Q: What surface of the target does this nanobody cover?

A: A patch of two helical stretches and their adjoining loops, on an AsnC/Lrp ligand-binding domain protein from a Candidatus Bathyarchaeota archaeon. Every structure and binding outcome here is a computer prediction, not a measurement.

Q: The target sequence is: MIAAYILVRISATKPGEVVEKLRRIEGVKQAHVTFGPTDCIAFIEGLDLDALGVSILAIRSVEGVERTDTRLAFA

The starting nanobody, our first reference, is: QVQLAETGGGLVQPGGARTLSCAASESSFSILAMGWYRQAPGKPRELVAEITSGGTTNYGDSLKGRFTISRDNAANTVNLQMNNLAPEDTALYYCNALILRRGRVGDYWGQGTQVTVSS

Structure prediction before any mutation:
Amino acid sequence: MIAAYILVRISATKPGEVVEKLRRIEGVKQAHVTFGPTDCIAFIEGLDLDALGVSILAIRSVEGVERTDTRLAFA
Amino acid sequence: QVQLAETGGGLVQPGGARTLSCAASESSFSILAMGWYRQAPGKPRELVAEITSGGTTNYGDSLKGRFTISRDNAANTVNLQMNNLAPEDTALYYCNALILRRGRVGDYWGQGTQVTVSS
Repeated sequence: MIAAYILVRISATKPGEVVEKLRRIEGVKQAHVTFGPTDCIAFIEGLDLDALGVSILAIRSVEGVERTDTRLAFA
Repeated sequence: QVQLAETGGGLVQPGGARTLSCAASESSFSILAMGWYRQAPGKPRELVAEITSGGTTNYGDSLKGRFTISRDNAANTVNLQMNNLAPEDTALYYCNALILRRGRVGDYWGQGTQVTVSS
């Protein structure tokens, strides 16, 4: 298993609705609206980089997601 | 157009069992998650159960142990096995799917199927 934090910029007026959809994507273990310069932080896991990539593409495809930044997690 | 077809609703006696099924009309899109919500009159809609494309399940807090979600080998059909039904399970049950289509992810809803538990 490998993991990443995804910093998400949300352009929707109801970021909670976007985040609820993110939580339903395979690999997304947590997702929360956050205060500060980043609108949401998601924690994702996958078997390999290809699995993480599939999850990230799905996240980026959710209506209201403007931008993502990936922070790969190391032990 | 995505269409979700629910079947299996109806009248059932307390302590009884029932299986709901939901089928998506076609597979020209990716189903990321599929499951069931319910709404009783005067109450908010609540999650009953869902299953992701990878097989991860999630159940509503008050429903664990009595209800089981599974998906068909076709991957476009999900089943909800409901056991030991009680009057408080009476509700309109909606199929929901989170679908990636044309580069966008969104929710799709069925019309709902009524389950009525009465003594």

Numbering is sequential, with no antibody scheme. Which residues meet?

A: The target's Arg24 meets the binder's Glu50, Asn96, Leu98 and Asp107, the last two also reaching Lys21. Target Glu26 hydrogen-bonds with binder Thr52 and Thr56, while target Ser61 and Val62 lie against binder Val105.

Q: All edits are to the binder. In CDR1, Leu32 grazes the target's Arg24, Ile25 and Ala58. How does Leu32Trp compare with the reference?

A: It probably underperforms. No reliable pose emerges, perhaps because tryptophan is too bulky here.

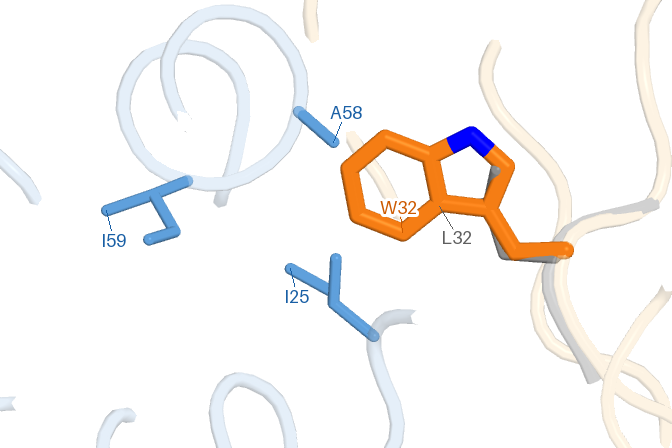
Leu32Trp overlaid on the earlier pose near Ile25, Ala58 and Ile59, with the old side chain gray, the new orange and target residues blue. The close-ups each come from a single predicted structure, whose polar contacts are dashed; the discussion ignores those that don't recur across predictions.

Q: Thr52 in CDR2 hydrogen-bonds to target Glu26; in CDR3, Leu98 rests on target Lys21 and Arg24, and Leu100 brushes Ser61. Does Thr52Asn/Leu98Tyr/Leu100Asp hurt or help?

A: It is predicted to hurt. The mutant's placement is uncertain, and no single edit can be blamed.

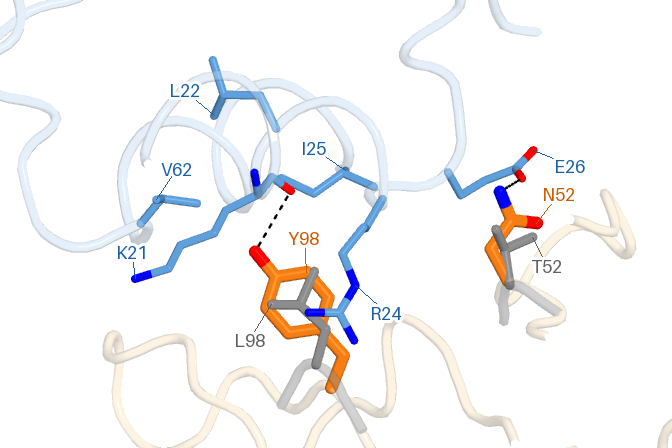
Leu98Tyr and Thr52Asn with target residues including Lys21, Arg24 and Glu26.

Q: Asp107 in CDR3 forms salt bridges with target Lys21 and Arg24. What's Asp107Glu likely to do to binding?

A: Likely enhance it, so this becomes the reference. Glu107 bridges only to Arg24. Its extra length may suit that pairing, though the contacts alone don't explain the gain.

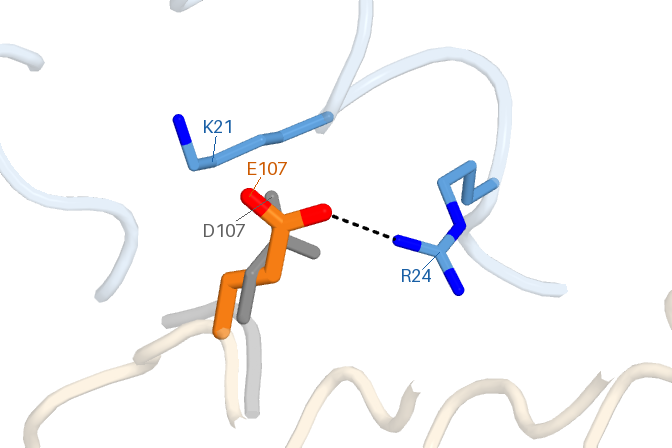
Asp107Glu with target Lys21 and Arg24.

Q: Glu107 now pairs with target Arg24. Does Glu107Lys cost us anything?

A: Yes, a large predicted loss, with no dependable pose. Lysine presumably turns attraction to Arg24 into repulsion.

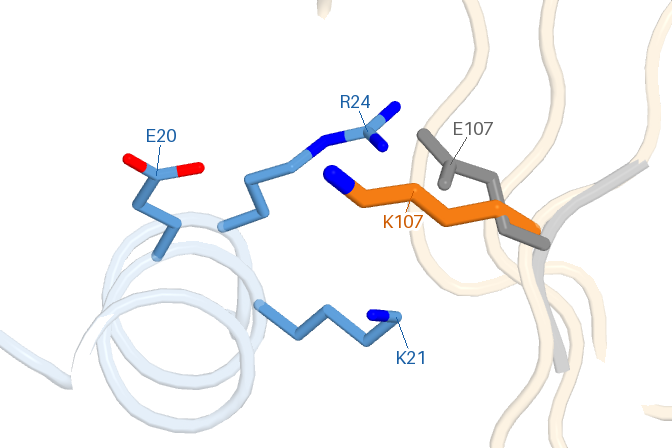
Glu107Lys overlaid on the earlier pose near target Glu20, Lys21 and Arg24.

Q: In CDR3, Asn96 hydrogen-bonds to target Arg24, Leu98 lies against Lys21 and Arg24, and Gly103 skims Ser61. Is the binder worse after Asn96Ser/Leu98Gly/Gly103Tyr?

A: Yes, it is expected to bind far worse, and its position is unresolved. Shrinking the side chains around Arg24 may strip away support, but the edits can't be separated.

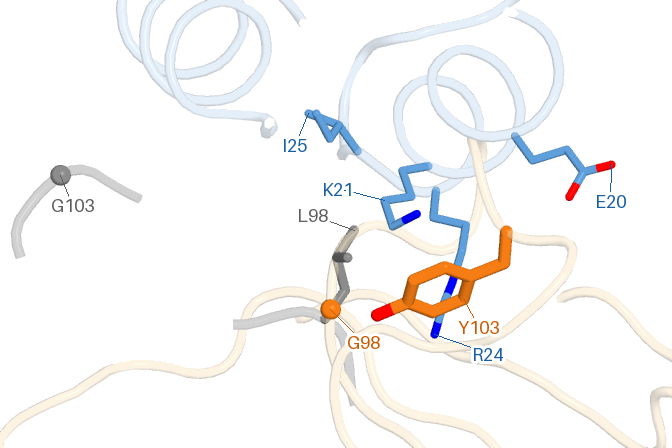
Leu98Gly and Gly103Tyr overlaid on the earlier pose near target Lys21, Arg24 and Ile25.

Q: Glu50 in CDR2 forms a salt bridge with target Arg24, Asn96 hydrogen-bonds to it, and Gly103 skims Ser61. Does Glu50Lys/Asn96Ser/Gly103Ala improve binding?

A: No, predicted binding worsens, without a trustworthy pose. Reversing a charge beside Arg24 is a plausible cause, though it isn't tested alone.

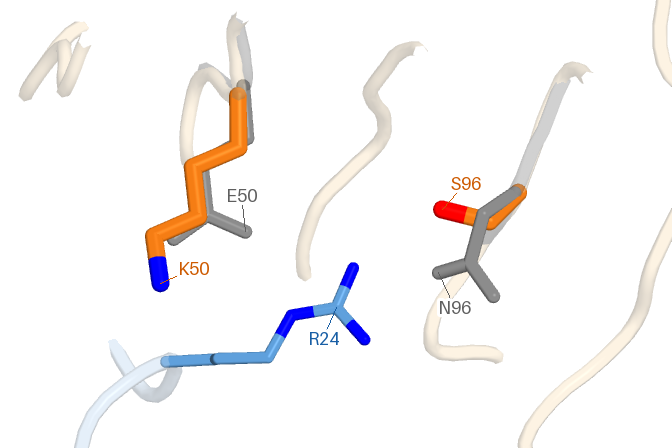
Glu50Lys and Asn96Ser overlaid on the earlier pose near target Arg24.

Q: Gly55 in CDR2 grazes target Glu26; in CDR3, Arg104 grazes Ser61 and Gly106 has no stable contact. How does Gly55His/Arg104Ile/Gly106Arg compare?

A: It probably outperforms the reference, and all three edits carry forward. Ile104 and Arg106 settle against target Glu63, Arg106 forms a salt bridge with it, and binder Val105 gains a backbone hydrogen bond to it. His55 makes no lasting contact. Engaging Glu63 likely helps, though this mutant can't apportion credit.

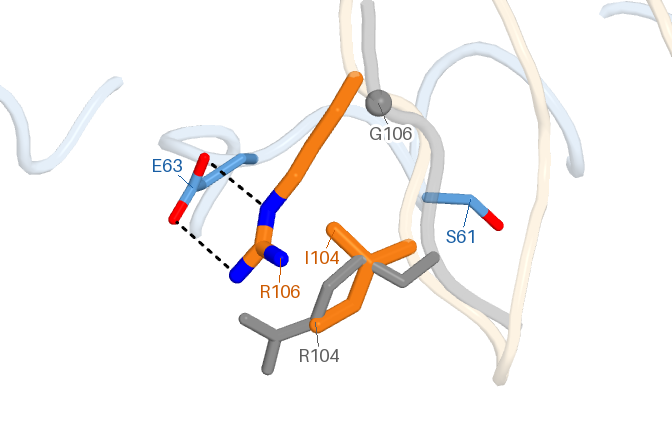
Arg104Ile and Gly106Arg with target Ser61 and Glu63.

Q: Arg106 pairs with target Glu63. Does Arg106Thr hurt or help?

A: It hurts, by the prediction. Threonine loses touch with the target, suggesting that arginine's reach and positive charge matter.

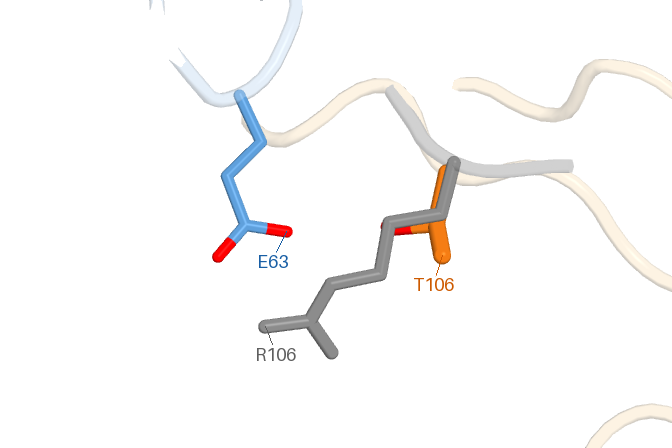
Arg106Thr with target Glu63.

Q: Asn58 in CDR2 has no persistent target contact. What's Asn58Lys likely to do?

A: Likely nothing, so Asn58 stays. Lysine finds no partner either, which may be why its charge is tolerated.

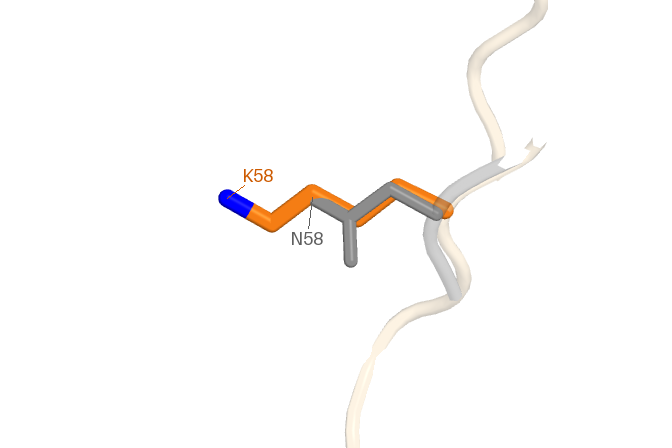
Asn58Lys, with no target residue near enough to draw.

Q: Ile104 rests against target Glu63. Does Ile104Ala cost us anything?

A: Yes, modelled binding drops. Alanine merely brushes Ser61, and is probably too short to cover the carbon portion of Glu63.

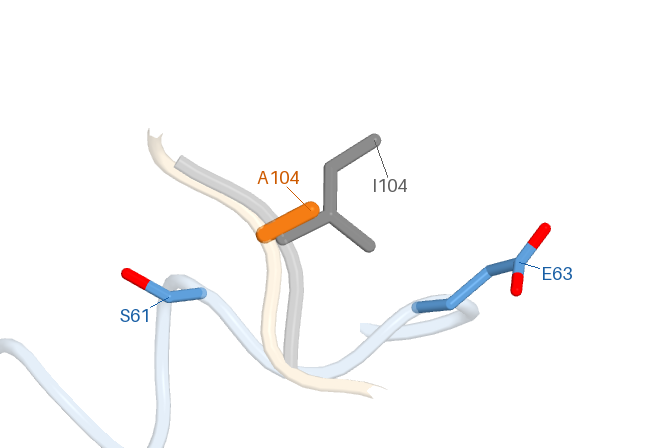
Ile104Ala with target Ser61 and Glu63.

Q: Ser53 in CDR2 lightly touches target Glu26. Is the binder worse after Ser53Thr?

A: No, it is predicted to bind about the same, and Ser53 stays. Threonine's contact is equally light. Binder Gly54 gains a backbone hydrogen bond to Glu26, without evident benefit.

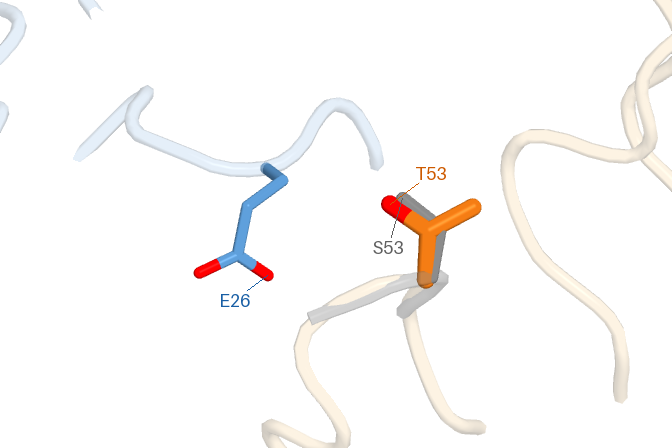
Ser53Thr with target Glu26.

Q: Asn96 hydrogen-bonds to target Arg24. Does Asn96Gln improve binding?

A: No, computed binding is far worse. Glutamine keeps that bond and binder Glu107 now leans on target Lys21, but binder Thr56 loses its hydrogen bond to Glu26. The longer side chain may shift the fit, though these changes hardly explain so large a drop.

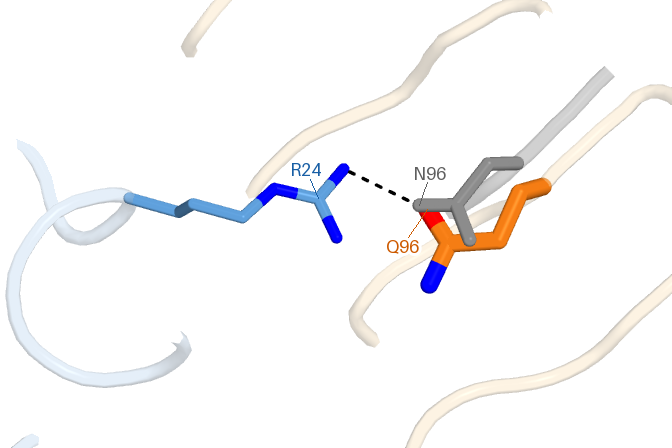
Asn96Gln with target Arg24.

Q: Ala33 in CDR1 sits against target Arg24, while Arg106 and Glu107 pair with target Glu63 and Arg24 respectively. How does Ala33Ser/Arg106Ile/Glu107Thr compare?

A: It probably underperforms the reference by a wide margin. Ser33 adds a hydrogen bond to Arg24, but Ile106 only grazes Glu63 and Thr107 only grazes Lys21. The lost salt bridges likely outweigh the new bond; serine's own effect is unknown.

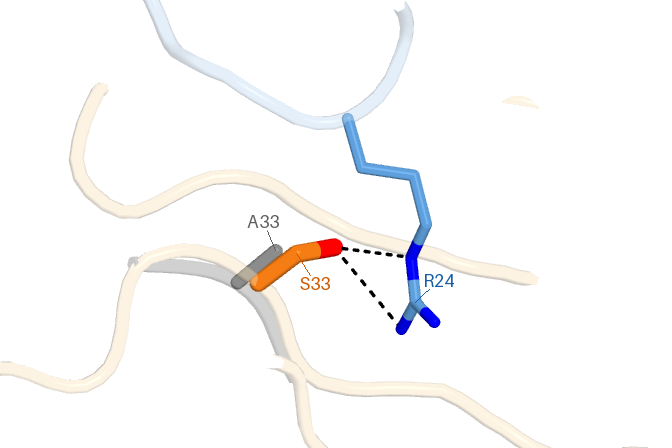
Ala33Ser with target Arg24.

Q: Leu98 lies against target Lys21 and Arg24. Does Leu98Arg hurt or help?

A: It is expected to hurt badly, leaving no convincing pose. Leucine can pack against those residues' carbon chains, whereas arginine probably repels their charges. The mutants carrying tyrosine or glycine here also fall short, albeit with other edits.

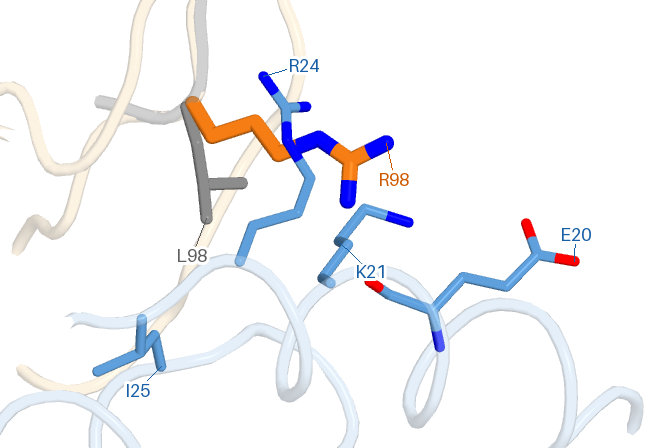
Leu98Arg overlaid on the earlier pose near target Lys21, Arg24 and Ile25.

Q: Leu100 brushes target Ser61. What's Leu100Thr likely to do?

A: Likely nothing, and Leu100 stays. Threonine loses that faint contact, which seemingly contributes little.

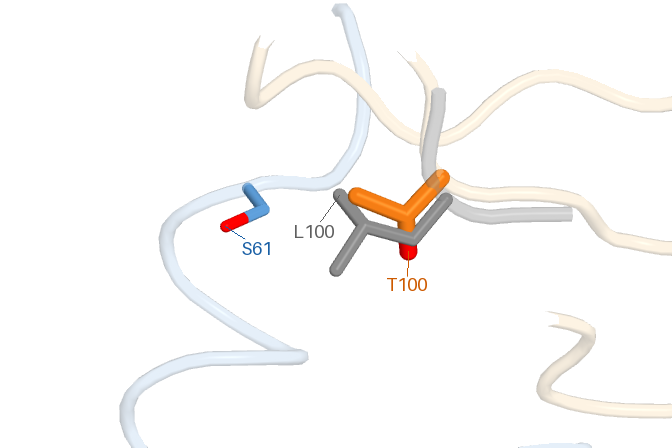
Leu100Thr with target Ser61.

Q: Phe29 in CDR1 makes no sustained target contact. Does Phe29Ile cost us anything?

A: No, it gains predicted binding and becomes the reference. Isoleucine makes no sustained contact either, so the interface offers no explanation; an effect on loop shape is conceivable.

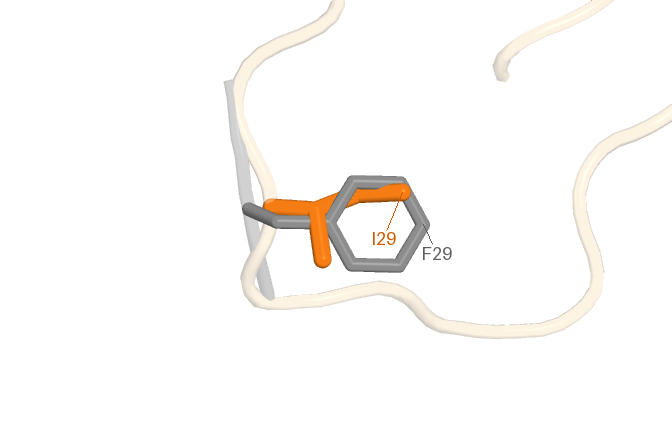
Phe29Ile, with no target residue near enough to draw.

Q: Which design comes out best?

A: The one carrying Phe29Ile/Gly55His/Arg104Ile/Gly106Arg/Asp107Glu. It is predicted to bind far better than the start, with moderate confidence in its interface.

Its sequence is: QVQLAETGGGLVQPGGARTLSCAASESSISILAMGWYRQAPGKPRELVAEITSGHTTNYGDSLKGRFTISRDNAANTVNLQMNNLAPEDTALYYCNALILRRGIVREYWGQGTQVTVSS

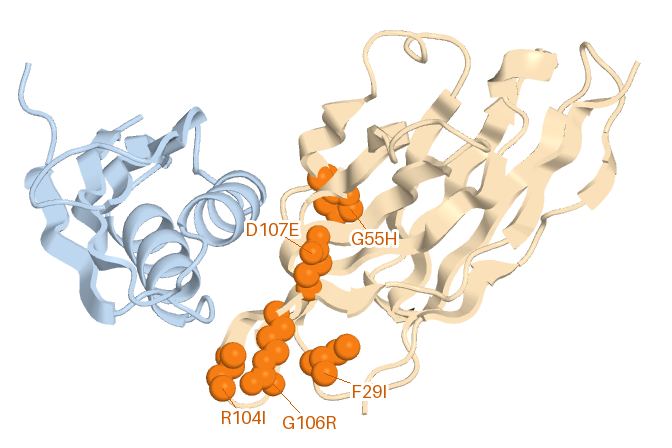
The final complex, with the target pale blue, the binder pale orange and side chains that differ from the start as orange spheres.

Q: What does this target want from a binder?

A: Around the target's Arg24, the predictions favor acidic Glu50 and Glu107, a compact amide at Asn96, and nonpolar packing from Leu98 and Ala33. The binder's Thr52 and Thr56 supply hydroxyls to target Glu26. At target Glu63, the predictions favor hydrophobic Ile104 and positive Arg106, with Val105 bonding through its backbone to Ser61 and Glu63. Isoleucine is also preferred at binder position 29, for unclear reasons.

They disfavor positive charge facing Lys21 and Arg24, tryptophan at binder position 32, a longer amide at 96, and short side chains at 104 or 106.